# A nanobody interface on a FlgN family protein

An arginine projects from one helix of the target, a FlgN family protein from Halobacteroidaceae, placing a positive charge and a source of hydrogen bonds beside a stretch of nonpolar surface. The binder examined at this site is a 117-residue nanobody. Every structure and binding outcome described here is computed, not measured.

Target sequence: MVTKLIEILQAEYQIYQELYRLSEEKQEIIIDNRVEDLLEIIEEEQKEVQKIDQLEGKRIDILEKIAAKNSLQEGELSFDKLIELISEPQKSQLQEIRSDILELLEELQEINEINANLIRESLQLTDYTLELLTNSNIGKTNTYQKPGDKGQDSSDQQRRIIDQKV

Starting nanobody sequence: EVQLVESGGGLVQPGGSLTLSCAASGFTIRNYYMAWYRQAPGKKRELVAFINVFGSTNYMDSVKGRFTISRDNAKNSVYLQMNSLRAEDTAVYYCAARGLFAYGLSWGQGTLVTVSS

Folding the sequences together gives this model.
């Protein structure tokens, strides 16, 4: 059972590595505004995440069997408790793969945050550019508003942008 | 140690909206599988939505297109945006968390959502 658990975690680690590689490629795609490539890489990411979800089901099944063999309830089998029940060399193997996965997940989550911010900034810039191009009096009025639907002629974000630029 | 505190429940009319929040303490949600469960009076607790460590989501069929789960790792919080609420959505809603290498779930105390005219 422990050998299979290690194999599952090693398989998850390889998938996390692929997700990191995809996230690096995704960042380049976002910076270059390659929208069709972005849609393709998001689809690839989703396929890899589905593999993780399947492996997680197998991991939980194995841990359930280990808990039952040791007369442990659902909440009683922590990673620390699991390590107490296992002898070398498998104990060290589990500790190492756990450490490797946690380190890689931290890196993956950081690059995903950067990518999310880059996407948001690209969308905001696109919206701003479109507003400028569709305004018949570009740079003329800062007070345009429709009766009854806005308190001020611009949003707080638009006012802040105008203040900073000028 | 591990604590989950839900908020944002209340009384709402059918077709209305609520946003539930779950603030985590004693741990960082970054490496946790996060979920929302609900329990109607006299019924078993059921999974409503979950979000994995990568931001991938899944929903029970009856809430797809109406509910959105999200996570904010910087605020150590998980959210459930509930739109187009129906009477059958009335339940106590629980936030739940599972560590990446854990077997079991940690639970919040719950927040009541009532959908009634």
């Amino acid at each position: 059972m422990v050998t299979k658990l290690i194999e599952i975690l090693q398989a998850e680690y390889q998938i996390y590595q692929e997700l990191y590689r995809l996230s690096e490629e995704k960042q380049e795609i976002i910076i270059d505004n390659r929208v069709e490539d972005l849609l393709e890489i998001i689809e690839e990411e989703q396929k890899e995440v589905q593999k993780i979800d399947q492996l997680e089901g197998k991991r939980i099944d194995i841990l359930e069997k280990i808990a039952a063999k040791n007369s442990l309830q659902e909440g009683e089998l922590s990673f620390d408790k699991l390590i107490e029940l296992i002898s070398e060399p498998q104990k060290s193997q589990l500790q190492e793969i756990r450490s490797d996965i946690l380190e890689l997940l931290e890196e993956l989550q950081e690059i995903n945050e950067i990518n999310a911010n880059l996407i948001r900034e690209s969308l905001q810039l696109t919206d701003y550019t479109l507003e400028l191009l569709t305004n018949s009096n570009i740079g003329k009025t800062n007070t345009y508003q429709k009766p009854g639907d806005k308190g001020q002629d611009s949003s707080d974000q638009q006012r802040r942008i105008i203040d900073q630029k000028v | 140690e591990v604590q989950l505190v839900e908020s944002g429940g209340g009384l709402v009319q059918p077709g209305g909206s609520l946003t539930l929040s779950c603030a985590a303490s004693g741990f960082t949600i970054r490496n946790y599988y996060m979920a929302w469960y609900r329990q109607a009076p006299g019924k078993k607790r059921e999974l409503v939505a979950f979000i994995n460590v990568f931001g991938s989501t899944n929903y029970m069929d009856s809430v797809k297109g109406r509910f959105t789960i999200s996570r904010d790792n910087a605020k150590n919080s998980v959210y459930l945006q509930m739109n187009s609420l129906r009477a059958e959505d009335t339940a106590v809603y629980y936030c739940a968390a599972r560590g990446l290498f854990a077997y079991g779930l940690s639970w919040g105390q719950g927040t009541l959502v009532t959908v009634s005219s």

Numbering is sequential along each chain and follows no antibody convention. Initially, the backbone of binder residues L100, F101 and A102, in CDR3, hydrogen-bonds to that arginine, target R59. In CDR2, binder F54 lies against a patch around target Y16, while R30 in CDR1 meets target Q109. Each variant is built from, and compared with, the current lead, meaning the best design so far.

## The flanks of CDR3

The mutations Y103->A/G104->S replace a binder tyrosine that rests on target L63, E64 and E74, and a glycine that only grazes E74. This variant's affinity is estimated to be lower than that of the current lead. No reliable bound arrangement emerges, so its contacts are unknown. Loss of the aromatic surface is a plausible cause, although the serine may also restrict the loop.

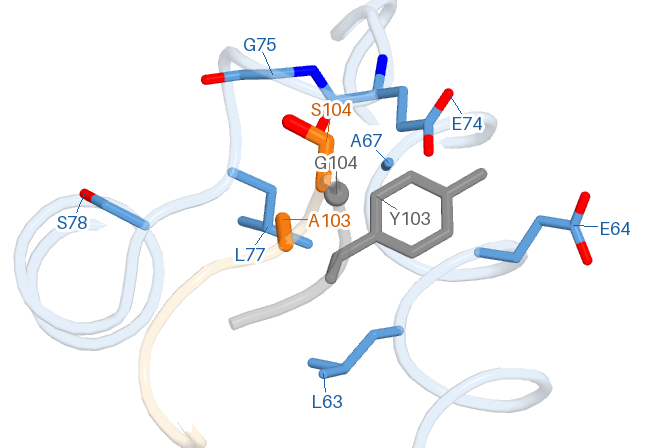
Y103->A/G104->S is overlaid on the lead's pose near target L63, E64 and E74, with old side chains gray, new ones orange and target residues blue. Here and below, any dashes link polar atoms that lie close in one sampled model; a bond that most other predictions lack is treated as absent in the text.

In R98->I/G104->Y, the binder gives up an arginine close to the like charge of target R59, along with the glycine beside target E74. With this pair, modelled binding drops sharply, and the nanobody cannot be placed with confidence. Any relief of repulsion appears to be outweighed, perhaps because the loop accommodates a branched residue or a bulky ring poorly.

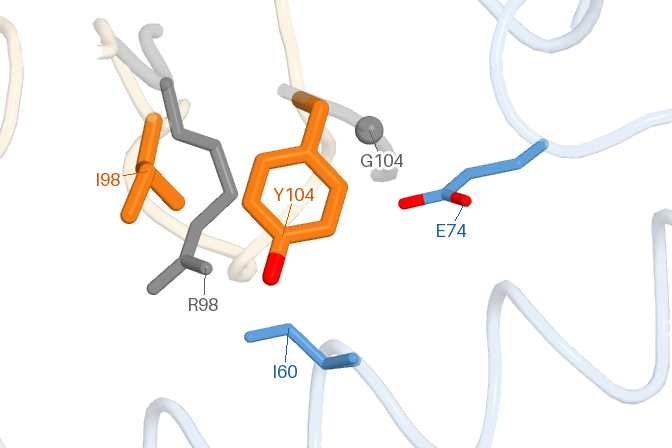
R98->I/G104->Y is superimposed on the lead's pose beside target I60 and E74.

## The CDR1 and CDR2 contacts

R30->G/F54->L alters two loops. Binder R30 forms a salt bridge with target E113 and both touches and hydrogen-bonds to Q109, while binder F54 covers target Y16, L19, V49, I52, L105 and L108. Placed in the current lead, the pair leaves predicted binding about where it was and is not kept. Leucine retains target Y16 and L108, and glycine scarcely reaches Q109. A new backbone hydrogen bond from binder V53 to target Q109 may offset the lost contacts.

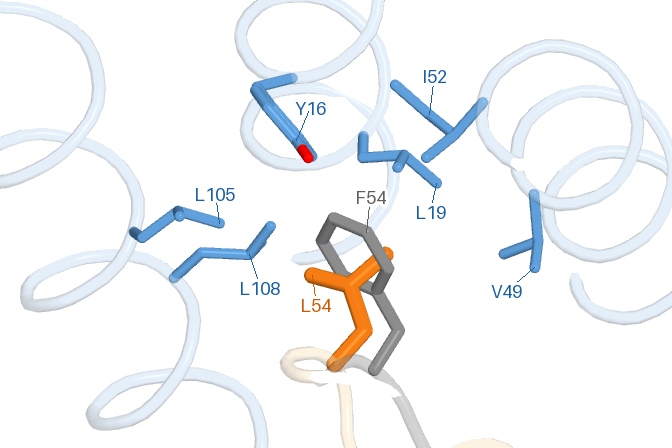
F54->L is shown among target Y16, L19, V49, I52, L105 and L108.

## The centre of CDR3

L100->K/F101->Y changes neighbouring hydrophobic residues. Binder L100 lies on target L102 and L105, and binder F101 sits in a pocket formed by target L9, F79, R98, I101 and L102. Introducing the pair is expected to lower binding greatly. No dependable complex is obtained. Both mutations bring polar groups to largely nonpolar surroundings, where shedding water is probably costly.

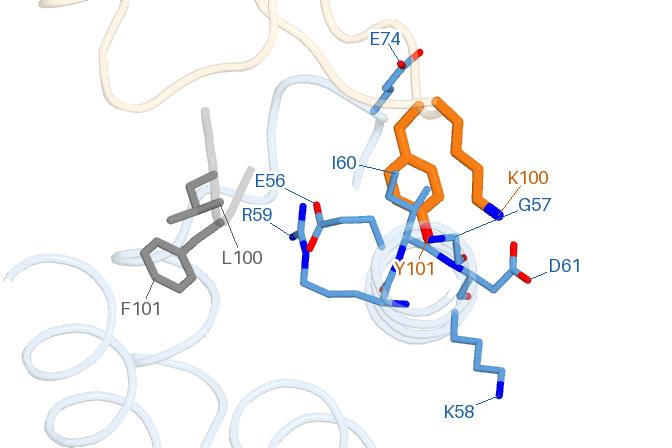
L100->K/F101->Y is laid onto the lead's pose near target E56, R59 and I60.

R98->S/F101->W removes the binder arginine near target R59 and enlarges the ring in that same pocket. As a variant of the current lead, it is predicted to be a much weaker binder. Its placement is uncertain. Tryptophan may be too large for the pocket, but binder R98 has now been replaced in two heavily penalized pairs and may itself matter.

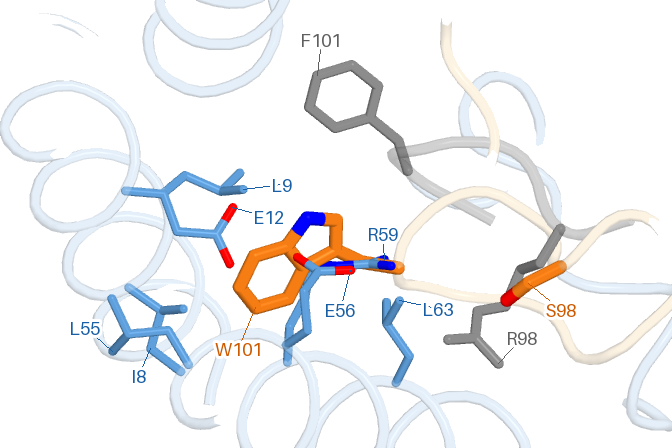
R98->S/F101->W is overlaid on the lead's pose with target L9, E12, R59 and L63.

A102->D acts on a binder alanine whose contact is a backbone hydrogen bond to target R59. Following this mutation, the complex shows improved computed binding, and the variant becomes the current lead. Aspartate preserves that bond and adds one to the backbone of target F79, while binder Y103 gains contact with target A67. A carboxylate is well suited to accepting a bond from a backbone amide, which likely secures CDR3 against this target loop.

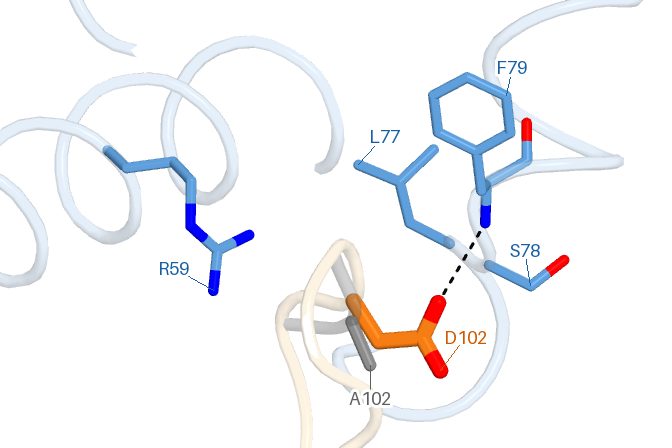
A102->D is shown with target R59, L77, S78 and F79.

## CDR1 and the outlying aromatic positions

I29->F/F54->L combines a binder position with no persistent target contact and the CDR2 ring, now resting on target Y16, L19, I52, L105 and L108. The variant's affinity is estimated to be higher than that of the current lead, and both mutations are carried forward. Leucine touches target Y16, L105 and L108, and binder R30 gains a salt bridge to target E106. Binder F29 makes no steady contact either; it may reshape CDR1 from within, although its contribution is not isolated.

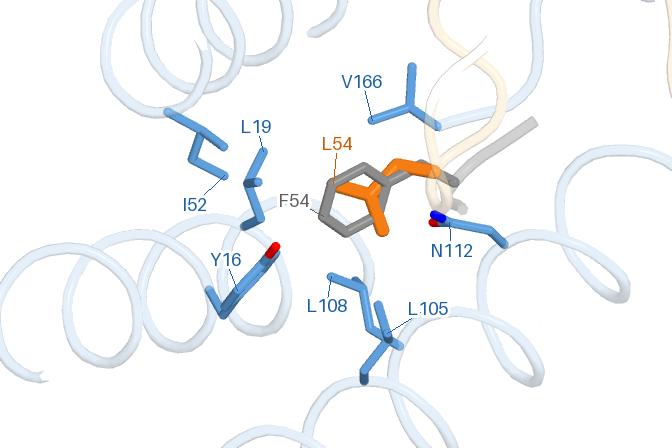
F54->L is shown against target Y16, L19, I52, L105 and L108.

R30->G/Y103->F removes the binder arginine that engages target E106 and Q109, and the hydroxyl of a ring lying on target I60, L63, E64, A67 and E74. When this is tried, modelled binding drops. Phenylalanine keeps the same partners, and glycine keeps the backbone bond to Q109, but the salt bridge disappears. Binder L54 also loses target L105, while binder N31 reaches target L102. The missing bridge may matter, yet the earlier pair containing R30->G is neutral, so the hydroxyl is also a candidate.

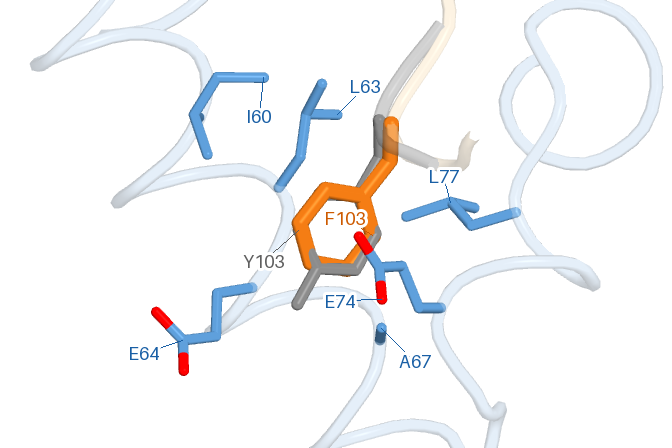
Y103->F is shown beside target I60, L63, E64, A67 and E74.

N31->K/Y103->F removes the same hydroxyl and replaces a binder asparagine that only brushes target L102, L105 and Q109. Placed in the current lead, the pair shifts predicted binding unfavorably. Lysine meets target L102 and forms a salt bridge with E106, while phenylalanine exchanges target A67 for L77. These contacts do not explain the decline. The mutation shared with the preceding variant suggests a preference for tyrosine at binder position 103, without establishing it.

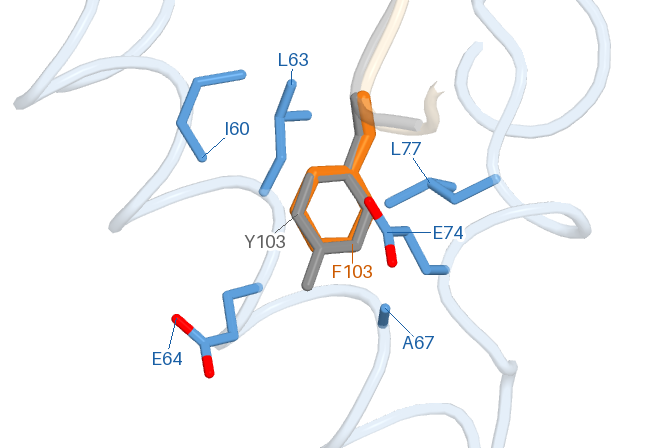
Y103->F is drawn with target I60, L63, E64, A67, E74 and L77.

## The pocket beside target F79

F101->Q changes only the binder ring enclosed by target L9, F79, R98, I101 and L102. Introducing it is expected to lower binding. Glutamine keeps the backbone bond to target R59 and both touches and hydrogen-bonds to target R98, but the other pocket contacts vanish, as does the bond from binder L100 to R59. A polar contact apparently cannot replace the hydrophobic filling that phenylalanine provides.

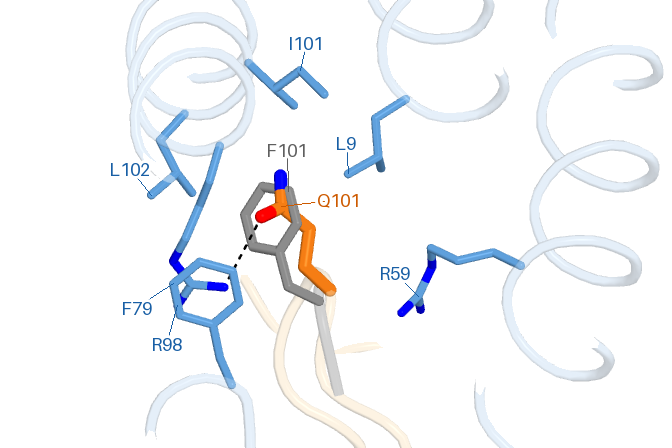
F101->Q is shown among target L9, R59, F79, R98, I101 and L102.

F101->S/D102->P replaces that ring together with the binder aspartate bonded to target R59 and F79. Relative to the current lead, this variant is predicted to be a far weaker binder. No trustworthy bound geometry is found. Serine probably leaves the pocket empty, while proline removes the carboxylate and constrains the backbone that meets R59.

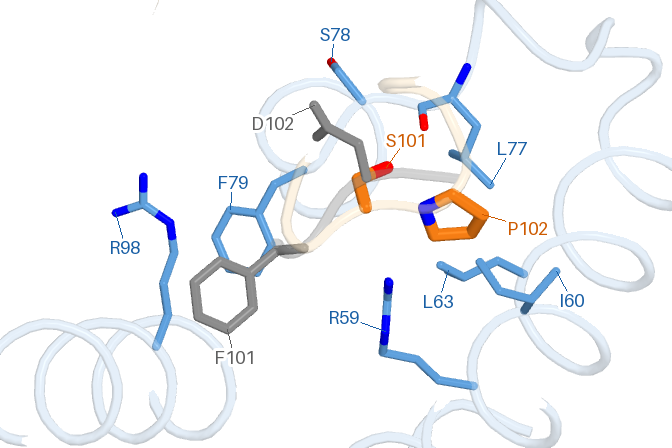
F101->S/D102->P is superimposed on the lead's pose near target R59, S78, F79 and R98.

R30->F/F101->Y replaces the binder arginine contacting target E106 and Q109 and adds a hydroxyl to the pocket ring. Following these mutations, the complex shows severely impaired computed binding. Tyrosine retains the pocket neighbours, and binder F30 lies on target L105, E106 and Q109, but the nanobody shifts. The salt bridge and backbone bond at binder position 30 are lost, as are the bonds from positions 101 and 102 to target R59. A new backbone bond between binder Y103 and target L77 does not compensate. The hydroxyl may displace CDR3, though either mutation could contribute.

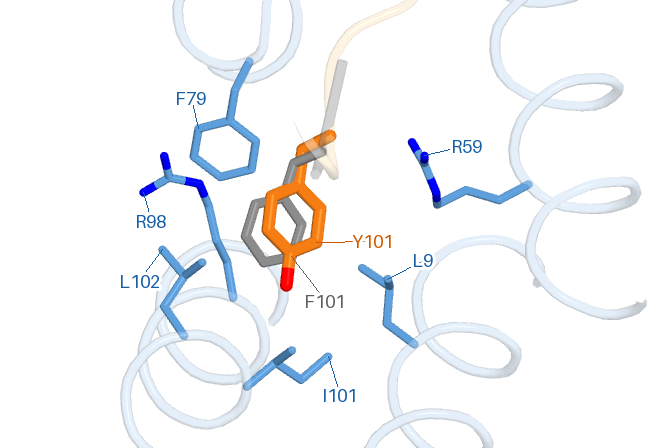
F101->Y is shown with target L9, R59, F79, R98, I101 and L102.

## The helix bearing target V49 and E56

S56->L enlarges a binder CDR2 serine in marginal contact with target V49 and K165. The variant's affinity is estimated to be close to that of the current lead, and serine stays. Binder L56 and L54 both reach target V49, while binder Y33 loses contact with target E56, so the gain and loss may cancel.

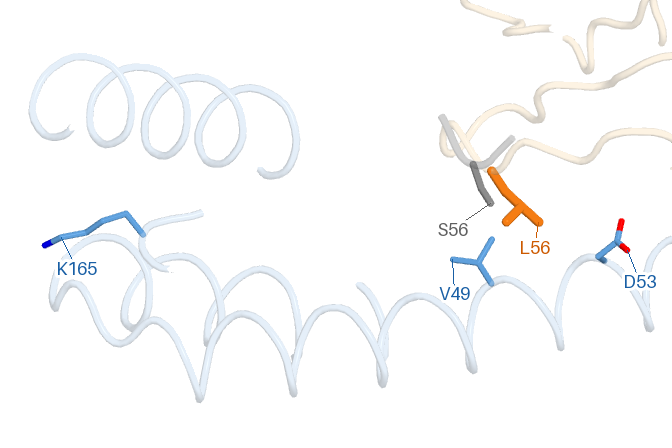
S56->L is shown near target V49, D53 and K165.

N31->Q/Y33->D lengthens the binder asparagine that skims target L102, L105 and Q109 and replaces the tyrosine resting on target E56. With this pair, modelled binding rises, and the variant becomes the current lead. Glutamine settles against target L102, plausibly through its longer reach. However, aspartate sits near the like charge of E56, and binder L54 loses target L105. The contacts explain the gain poorly, and neither mutation can be credited alone.

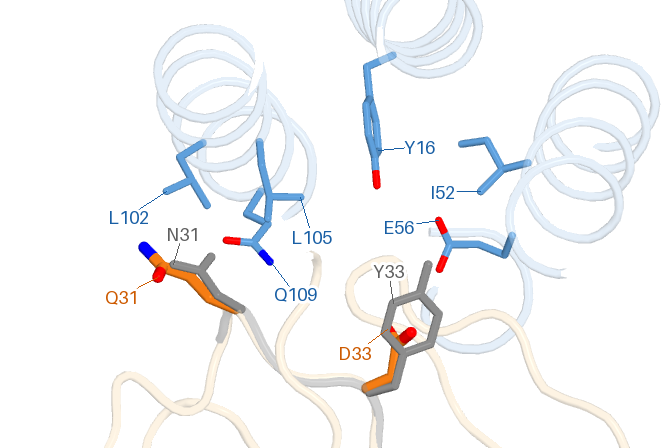
N31->Q/Y33->D is shown with target E56, L102, L105 and Q109.

## The target loop at L77 and S78

D102->H replaces the binder aspartate that hydrogen-bonds to target R59 and the backbone of F79. Placed in the current lead, it shifts predicted binding unfavorably. Histidine keeps the backbone bond to R59 and leans on target S78, but loses the F79 bond. Binder F101 also loses its bond to target R59, which binder R98 now approaches. Although binder Y103 gains backbone bonds to target G75 and L77, the arrangement supported by aspartate seems to be worth more.

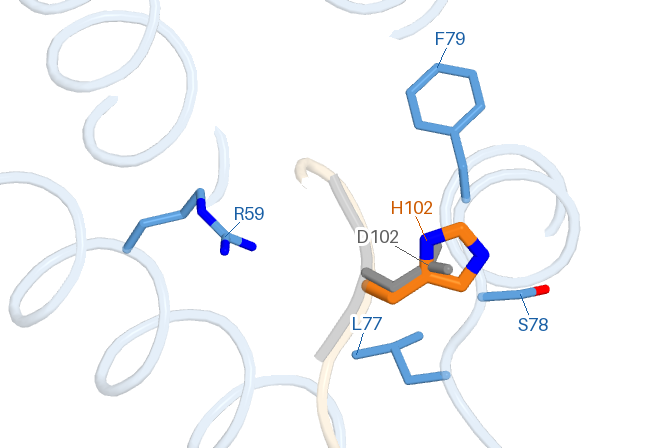
D102->H is shown beside target R59, L77, S78 and F79.

## The interface as a whole

The best design overall carries I29->F/N31->Q/Y33->D/F54->L/A102->D and is predicted to bind far better than the starting nanobody.

Final nanobody sequence: EVQLVESGGGLVQPGGSLTLSCAASGFTFRQYDMAWYRQAPGKKRELVAFINVLGSTNYMDSVKGRFTISRDNAKNSVYLQMNSLRAEDTAVYYCAARGLFDYGLSWGQGTLVTVSS

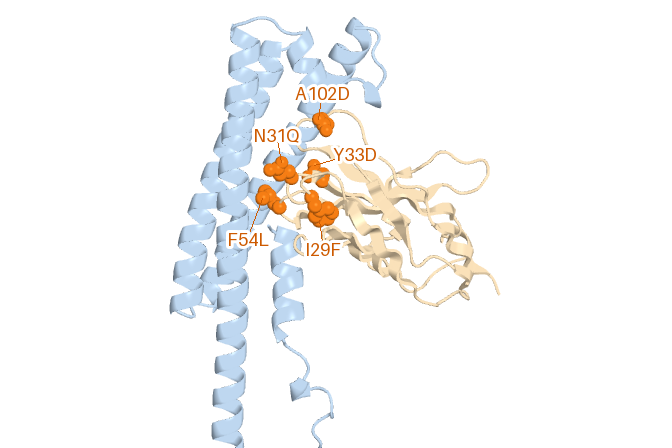
The whole final complex shows the target in pale blue and the binder in pale orange, with side chains that differ from the start as orange spheres.

The predictions favor a CDR3 whose backbone at positions 100 to 102 hydrogen-bonds to target R59. Single mutations support phenylalanine at binder position 101, filling the hydrophobic pocket, and aspartate at 102, engaging the backbone of target F79. Paired mutations more tentatively support leucine at 100, tyrosine at 103, glycine at 104 and arginine at 98.

Outside CDR3, the favored binder has arginine at 30 near target E106 and Q109, and a hydrophobic residue at 54 against target Y16 and L108. Binder F29 with L54, and Q31 with D33, are supported only as pairs, and added bulk at 56 brings no predicted benefit. The predictions argue against polar or larger residues at binder position 101, against replacing the aspartate at 102, and against changes that draw the CDR3 backbone away from target R59.